# A nanobody against an IS30 family transposase

The target is an IS30 family transposase, or possibly one domain of it, from an unclassified Cryobacterium.

Target sequence: MKDRPAEADDRQTPGHWAGDMIVGRYSASHIVTLVERHSRLLIAIPLPLGAKSERVIAALIDVFNKLPEPLRRTSTWDRGTEMVRHADFTAATGVPVFFCEAYSPWQRGTNENTNGLLRQYLPKSTDLNLTSATRLEEIVTELNDRPRRALKWQTPHEVYNAAVLASTA

Starting nanobody: QVQLVESGGGLVQAGGSLRLSCAASGFTSSRYTIYWYRQAPGKEREWVAAILSRSGKTEYADSVKGRFTISRDNAKNTVYLQMNSLKPEDTAVYYCYVILALPYWGQGTQVTVSA

Backbone model:
């Protein structure tokens, strides 16, 4: 965390992602969440073959390589086993990974809010492997099109799109 | 299931016009911002135009403003890029892009503008 650019902390610079995971019923199913810290835009990646670090890293590499270059500056995670292979991710994407410091909950606030909203659709009793891709996209779209007080009642989609347009000029 | 397919590229002389199509399937494209990007040989992929979700507002990179027009036909679930007054500098592979739960790119269509 000490080496993370200050701009990633202020939520005003696009391209800084917060990563986390939600787990389903009996901790037997998983979805990786990525939240763009400026816009609160949510990306959700199902892991139907499990959450071993190799599978998490492969899924993250695939997604980050599909983001426009100005919007993949950093990725920040809690200290968990899902990111033990973070060096492979950085080698494949060029995106540095940072970890939240222990006992520093203020470094993690974006994912907690978004994961809470996602849980309204996918309660902890849910088998996440049974949530269809179409259903997951509907849920994520609803959240990304929901006006947020923290965004001055703009939606995450609107703020993200404005940032994309501004970063390419 | 989600798919974007670009078409309409080709060889054209400077000053000419082309219309590109981005046919979407597996989702309702009018609910999302659809972007056009392009990539010239040896260069990074760059943004060209966007048509915003819901409002239909259009935005353009400075290099194409006034020459290119993005539009949407919701009945065909298709986004278009009308390219007028083409220049050799517009030579590139053109891609459409959307971000749903995941980011998606089309396979691209080649546009070549000869002097």
């Amino acid at each position: 965390m000490k080496d993370r650019p200050a701009e990633a902390d202020d939520r005003q610079t696009p391209g800084h992602w917060a990563g986390d995971m939600i787990v389903g019923r009996y901790s037997a199913s998983h979805i990786v969440t990525l939240v763009e810290r400026h816009s609160r835009l949510l990306i959700a990646i199902p892991l139907p073959l499990g959450a071993k670090s190799e599978r998490v890293i492969a899924a993250l590499i695939d997604v980050f390589n599909k983001l426009p270059e100005p919007l993949r500056r950093t990725s920040t995670w809690d200290r968990g086993t899902e990111m033990v292979r973070h060096a492979d991710f950085t080698a494949a994407t060029g995106v540095p990974v940072f970890f939240c410091e222990a006992y520093s909950p203020w470094q993690r606030g974006t994912n907690e809010n978004t994961n809470g909203l996602l849980r309204q659709y996918l309660p902890k009793s849910t088998d996440l492997n049974l949530t269809s891709a179409t259903r997951l996209e509907e849920i994520v779209t609803e959240l990304n099109d929901r006006p947020r007080r923290a965004l001055k009642w703009q939606t995450p989609h609107e703020v993200y799109n404005a940032a994309v347009l501004a970063s390419t000029a | 299931q989600v798919q974007l397919v670009e078409s309409g590229g080709g060889l054209v002389q400077a000053g000419g016009s082309l219309r590109l199509s981005c046919a979407a399937s597996g989702f309702t494209s009018s609910r999302y911002t659809i972007y056009w990007y392009r990539q010239a040989p040896g260069k990074e992929r760059e943004w060209v135009a966007a048509i915003l979700s819901r409002s239909g507002k259009t935005e353009y990179a400075d290099s194409v403003k006034g020459r290119f027009t993005i539009s949407r036909d919701n009945a065909k679930n298709t986004v278009y890029l009308q390219m007028n007054s083409l220049k050799p500098e517009d030579t590139a592979v053109y891609y459409c892009y959307v971000i749903l739960a995941l980011p998606y790119w089309g396979q691209g269509t080649q546009v070549t503008v000869s002097a």

The site combines a strand (Leu41 to Ile45), a helix end and loop (Val63 to Pro68), and helical stretches from Ala133 to Asp145 and His157 to Leu165. Three-letter names denote target residues, while nanobody residues are spelled out and numbered sequentially along the chain.

All structures and effects come from comparing computed models, and none is measured. Each variant is built on and compared with the incumbent, the best design so far.

1. The edits are arginine 31 to glutamate in CDR1 and alanine 101 to valine in CDR3. The arginine grazes Thr141 and Asp145; the alanine packs against Glu137 and Val140 and makes a backbone-to-backbone hydrogen bond with Ala44. The predicted effect is strongly negative, and no reliable pose emerges. Glutamate may be repelled by this acidic helix, or branched valine may crowd the backbone pairing.

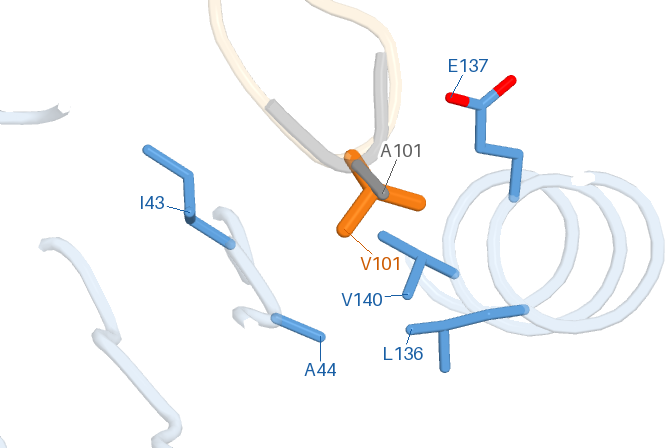
Alanine 101 to valine, overlaid on the incumbent's pose near Ala44, Glu137 and Val140, with the old side chain gray, the new orange and target residues blue. The close-ups each come from a single predicted structure, whose polar contacts are dashed; only those that persist from model to model count as bonds in the text.

2. Threonine 33 to glutamine, in CDR1, accompanies alanine 101 to tyrosine. The threonine hydrogen-bonds to Asn161, and the alanine pairs with Ala44. This variant is predicted to stabilize the complex and becomes the incumbent. Glutamine keeps the Asn161 bond, while tyrosine retains alanine's contacts and adds Leu136. Tyrosine 32 and framework tryptophan 47 also gain hydrogen bonds. The ring plausibly covers more nonpolar surface, although neither edit is tested alone.

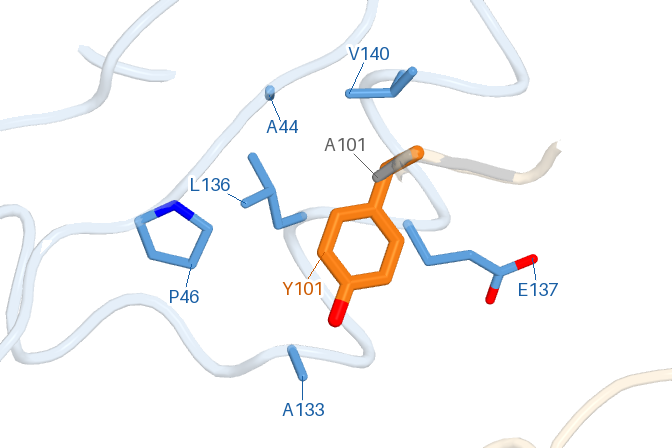
Alanine 101 to tyrosine, with Ala44, Leu136, Glu137 and Val140.

3. Serine 29 to leucine alters a CDR1 residue with no lasting contact, and proline 103 to alanine a CDR3 residue resting on Val63, Lys66 and Leu67. The pair is predicted to be very harmful, leaving the placement uncertain. Proline probably both fills this patch and stiffens the loop.

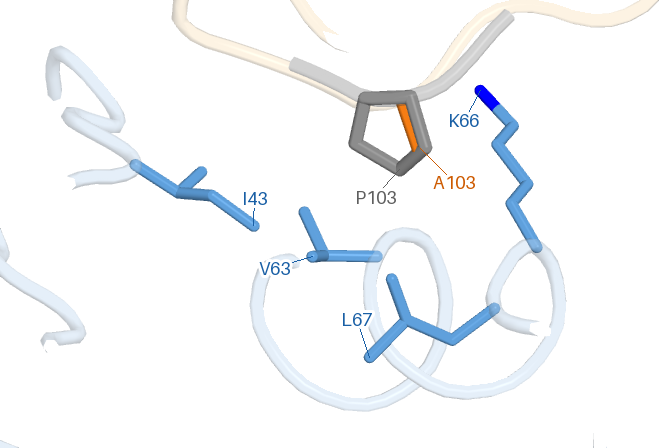
Proline 103 to alanine, with Val63, Lys66 and Leu67.

4. CDR3 receives tyrosine 97 to glycine and leucine 100 to alanine. The tyrosine lies against Pro68, whereas the leucine only brushes Leu42, Glu137, Val140 and Asn144. A large destabilization is predicted. Alanine keeps those light contacts, but glycine leaves Pro68, making loss of the aromatic ring the likelier cause.

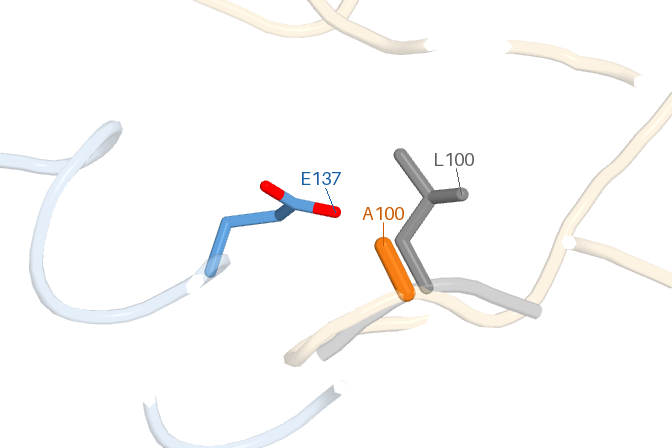
Leucine 100 to alanine, beside Glu137.

5. Tyrosine 32 to aspartate is combined with leucine 102 to lysine. The tyrosine, in CDR1, hydrogen-bonds to Glu137 and Thr141 and packs on His157; the leucine, in CDR3, meets Ile45. The predicted effect is sharply negative. Aspartate keeps the Thr141 bond but sits near the like charge of Glu137, and lysine loses Ile45. Both charges appear poorly matched to their surroundings.

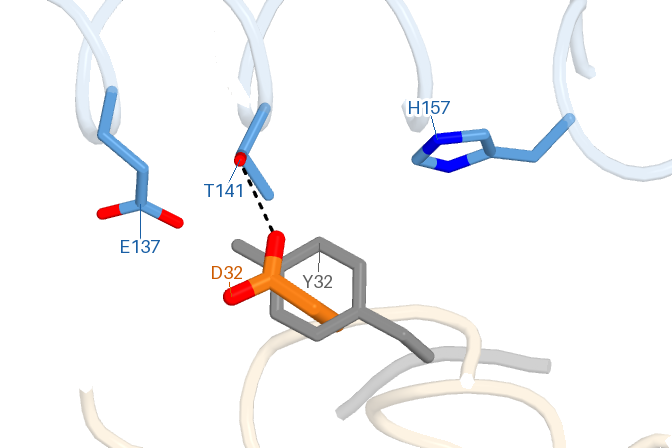
Tyrosine 32 to aspartate, with Glu137, Thr141 and His157.

6. Leucine 102 to phenylalanine and proline 103 to isoleucine replace the neighbors that cover Ile45, Val63, Lys66 and Leu67. The edits are predicted to destabilize the complex severely, and no dependable pose is found. Both replacements are hydrophobic, suggesting that shape or backbone geometry matters here too.

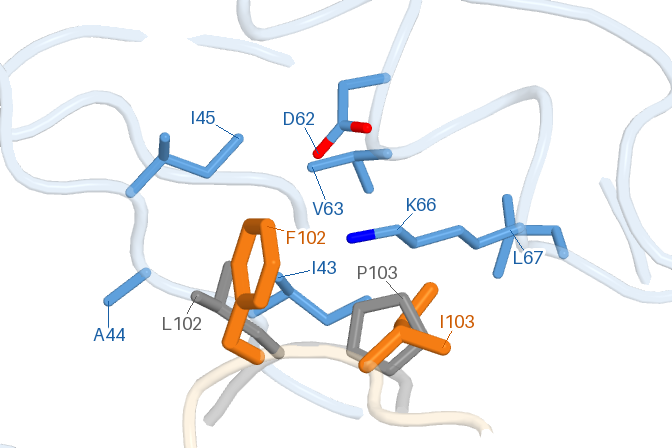
Leucine 102 to phenylalanine and proline 103 to isoleucine, with Ile45, Val63, Lys66 and Leu67.

7. Tyrosine 32 to tryptophan comes with arginine 54 to isoleucine in CDR2. The tyrosine bonds to Glu137 and Thr141, and the arginine forms a salt bridge with Glu158. The variant is predicted to be harmful. Tryptophan packs on Thr141 and His157 without either hydrogen bond, and isoleucine makes no stable contact. The lost polar interactions probably account for the decline.

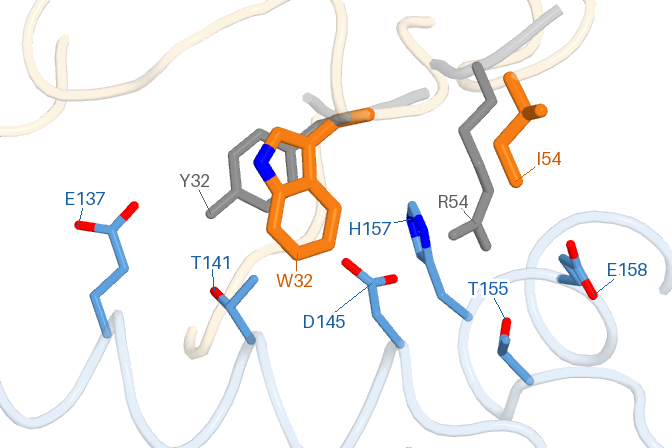
Tyrosine 32 to tryptophan and arginine 54 to isoleucine, with Glu137, Thr141, His157 and Glu158.

8. The edits are glutamine 33 to asparagine and leucine 100 to asparagine. The glutamine bonds to Asn161, while the leucine touches the target only lightly. The predicted effect is positive, and both edits pass into the new incumbent. Asparagine 33 bonds to the His157 backbone, and asparagine 100 to Thr141, Asn144 and His157. Tyrosine 32 leaves Thr141 and His157, but arginine 31 gains a salt bridge to Glu137. Short amides, which both donate and accept hydrogen bonds, seem to suit this polar patch, though their separate contributions are unknown.

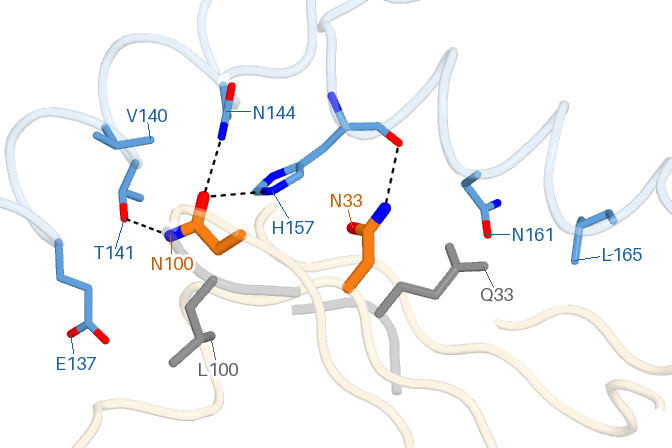
Glutamine 33 to asparagine and leucine 100 to asparagine, with Thr141, Asn144, His157 and Asn161.

9. Arginine 31 to serine joins tyrosine 35 to asparagine in CDR1. The arginine now bridges Glu137 and Glu138; the tyrosine bonds to Asn161 and packs against it and Val164. Together the edits are predicted to be highly harmful. Serine bonds to Asp145 and asparagine keeps the Asn161 bond, which apparently cannot make up for the missing charge and ring.

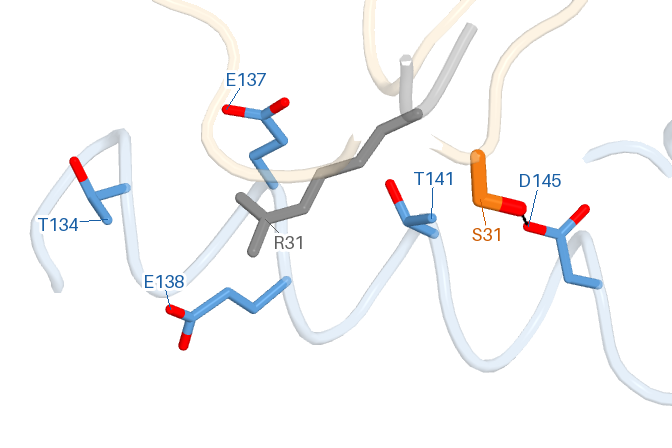
Arginine 31 to serine, with Glu137, Glu138 and Asp145.

10. CDR2 takes leucine 52 to lysine and arginine 54 to phenylalanine. These residues pack on Asn161 and Asp145, respectively. The complex is predicted to be much less stable, and the nanobody adopts a different pose. Lysine pairs with Glu158 and phenylalanine rests on Glu142. The new salt bridge evidently does not offset what the rearrangement costs.

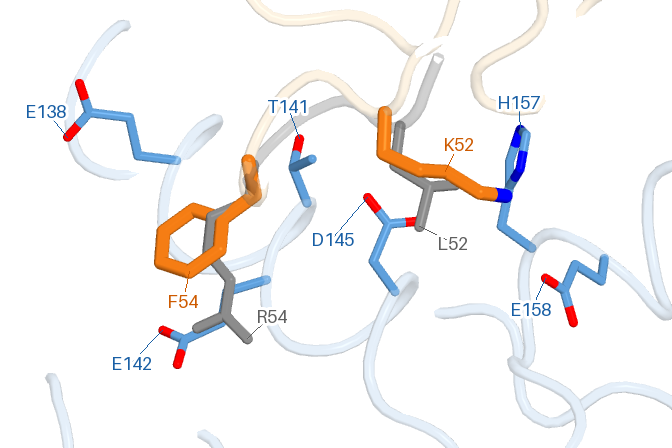
Leucine 52 to lysine and arginine 54 to phenylalanine near Glu142, Asp145 and Glu158, with the incumbent overlaid on the variant's pose.

11. Leucine 52 to serine and tyrosine 97 to lysine change the partners of Asn161 and Pro68. The predicted effect is heavily negative, with no trustworthy pose. Serine offers less packing surface, and lysine lacks a flat face to lay against proline; either could be responsible.

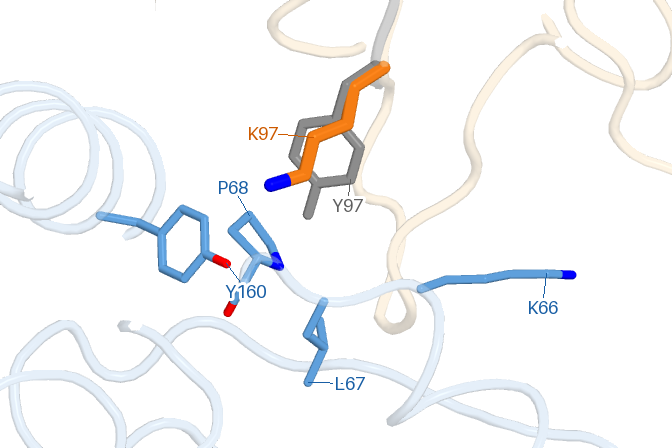
Tyrosine 97 to lysine, overlaid on the incumbent's pose near Lys66, Pro68 and Tyr160.

12. Leucine 52 to arginine is paired with tyrosine 101 to isoleucine. The leucine touches Asn161, and the tyrosine bonds to Ala44 while covering Leu136, Glu137 and Val140. The variant is predicted to destabilize the complex greatly, and its placement is unresolved. Isoleucine, like valine, branches next to the backbone and may fit poorly, but every variant altering leucine 52 also fares badly.

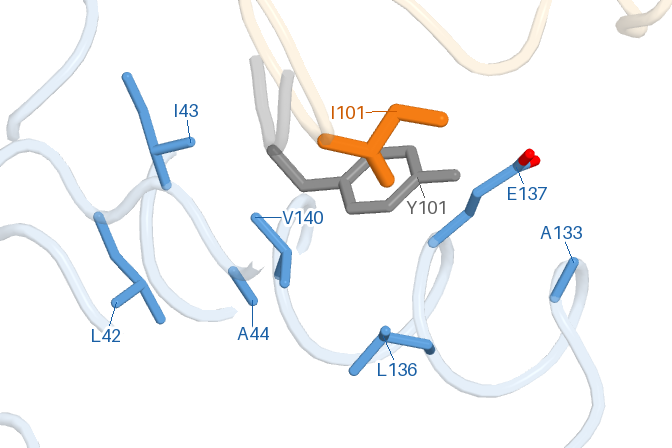
Tyrosine 101 to isoleucine, with Ala44, Leu136, Glu137 and Val140.

13. Arginine 31 to glutamate and tyrosine 32 to phenylalanine alter two partners of Glu137, one through a salt bridge and one through a hydrogen bond. The predicted effect is negative. Glutamate makes only glancing contacts, and phenylalanine packs on Glu137 and Thr141 with no hydroxyl to donate. Asparagine 100 trades its Thr141 bond for one to Glu137, which seems insufficient compensation.

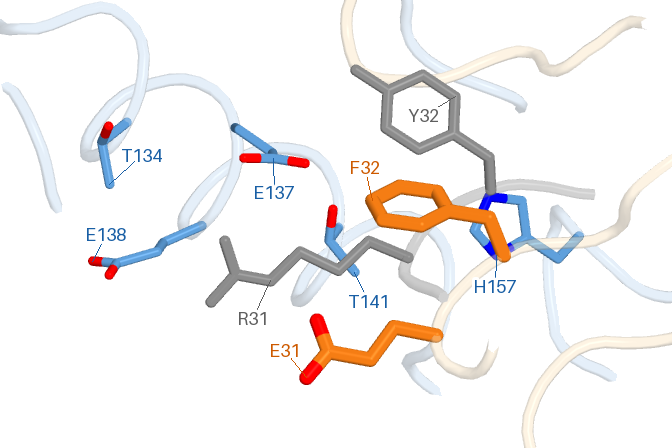
Arginine 31 to glutamate and tyrosine 32 to phenylalanine, with Glu137, Glu138 and Thr141.

14. Arginine 31 to threonine accompanies asparagine 33 to histidine. The arginine pairs with Glu137 and Glu138, and the asparagine bonds to the His157 backbone. This combination is predicted to be very harmful. Histidine preserves that bond while shifting its packing to Asn161, but threonine scarcely reaches the target. Lost salt bridges may contribute, yet the contacts do not explain why this costs more than the preceding variant's charge reversal.

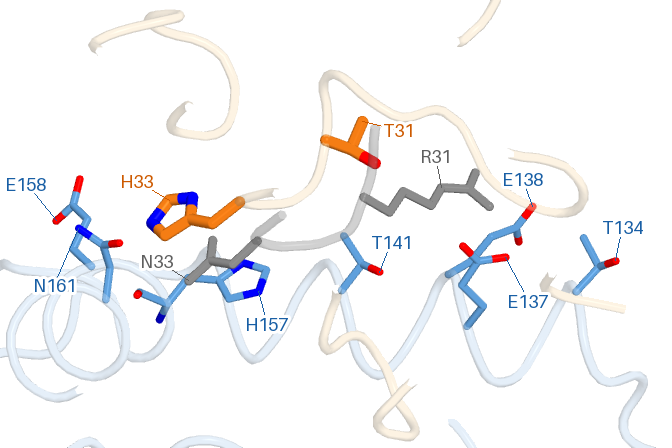
Arginine 31 to threonine and asparagine 33 to histidine, with Glu137, Glu138, His157 and Asn161.

15. Leucine 102 to methionine and proline 103 to glutamate change the residues lying on Ile45, Val63, Lys66 and Leu67. The prediction is a major destabilization, without a credible pose. Methionine is a mild substitution, so suspicion falls on exchanging a rigid ring for a flexible acid against largely nonpolar surface.

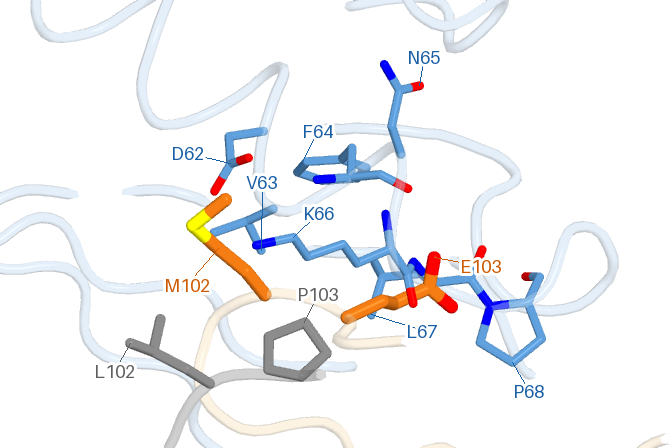
Leucine 102 to methionine and proline 103 to glutamate, overlaid on the incumbent's pose near Val63, Lys66 and Leu67.

16. Threonine 28 to valine, in CDR1, is combined with tyrosine 101 to leucine. The threonine's backbone bonds to Glu137, against which the tyrosine also packs. The predicted effect is strongly negative. Leucine keeps Ala44, Leu136 and Val140 and adds Pro46, but leaves Glu137. Valine disengages, and arginine 31 loses its Glu137 bridge. Weakened contact around that glutamate is a plausible cause.

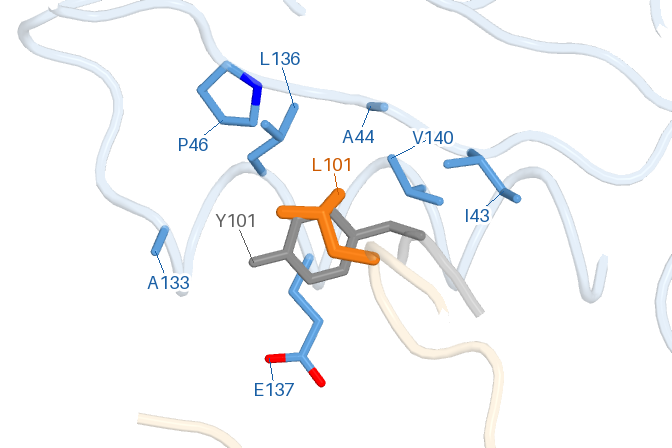
Tyrosine 101 to leucine, with Ala44, Pro46, Leu136 and Glu137.

The best design overall is variant 8, which carries threonine 33 to asparagine, leucine 100 to asparagine and alanine 101 to tyrosine. Its interface is modelled with confidence and predicted to be far more favorable than the starting one.

Final nanobody: QVQLVESGGGLVQAGGSLRLSCAASGFTSSRYNIYWYRQAPGKEREWVAAILSRSGKTEYADSVKGRFTISRDNAKNTVYLQMNSLKPEDTAVYYCYVINYLPYWGQGTQVTVSA

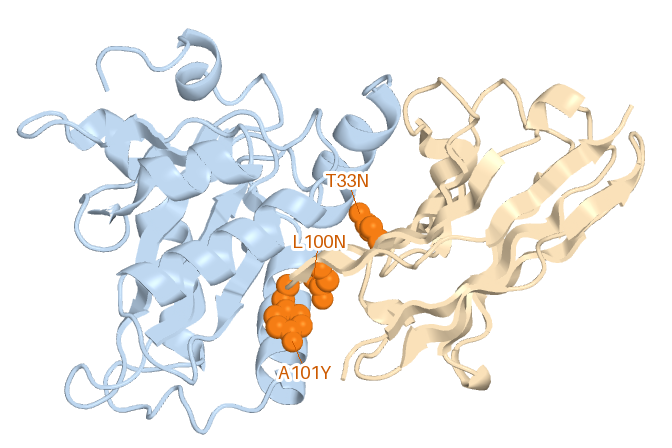
The final complex, with the target pale blue, the nanobody pale orange and side chains that differ from the start as orange spheres.

Because the edits come in pairs, preferences at single positions remain inferences. The predictions favor a CDR3 with nonpolar anchors: tyrosine 97 on Pro68, isoleucine 99 on Leu41, Ile43 and Tyr160, leucine 102 on Ile45, and proline 103 on Val63, Lys66 and Leu67. At position 101 they favor tyrosine, pairing with the Ala44 backbone and covering Leu136, Glu137 and Val140.

On the polar helices, they favor arginine 31 and tyrosine 32 facing Glu137, and short amides at 33 and 100 around His157. Tyrosine 35 and leucine 52 supply packing at Asn161, and arginine 54 lies against Asp145. They disfavor acids at 31 and 32, valine, isoleucine or leucine at 101, replacing proline 103, and giving up fitted packing at 52, 97 or 102.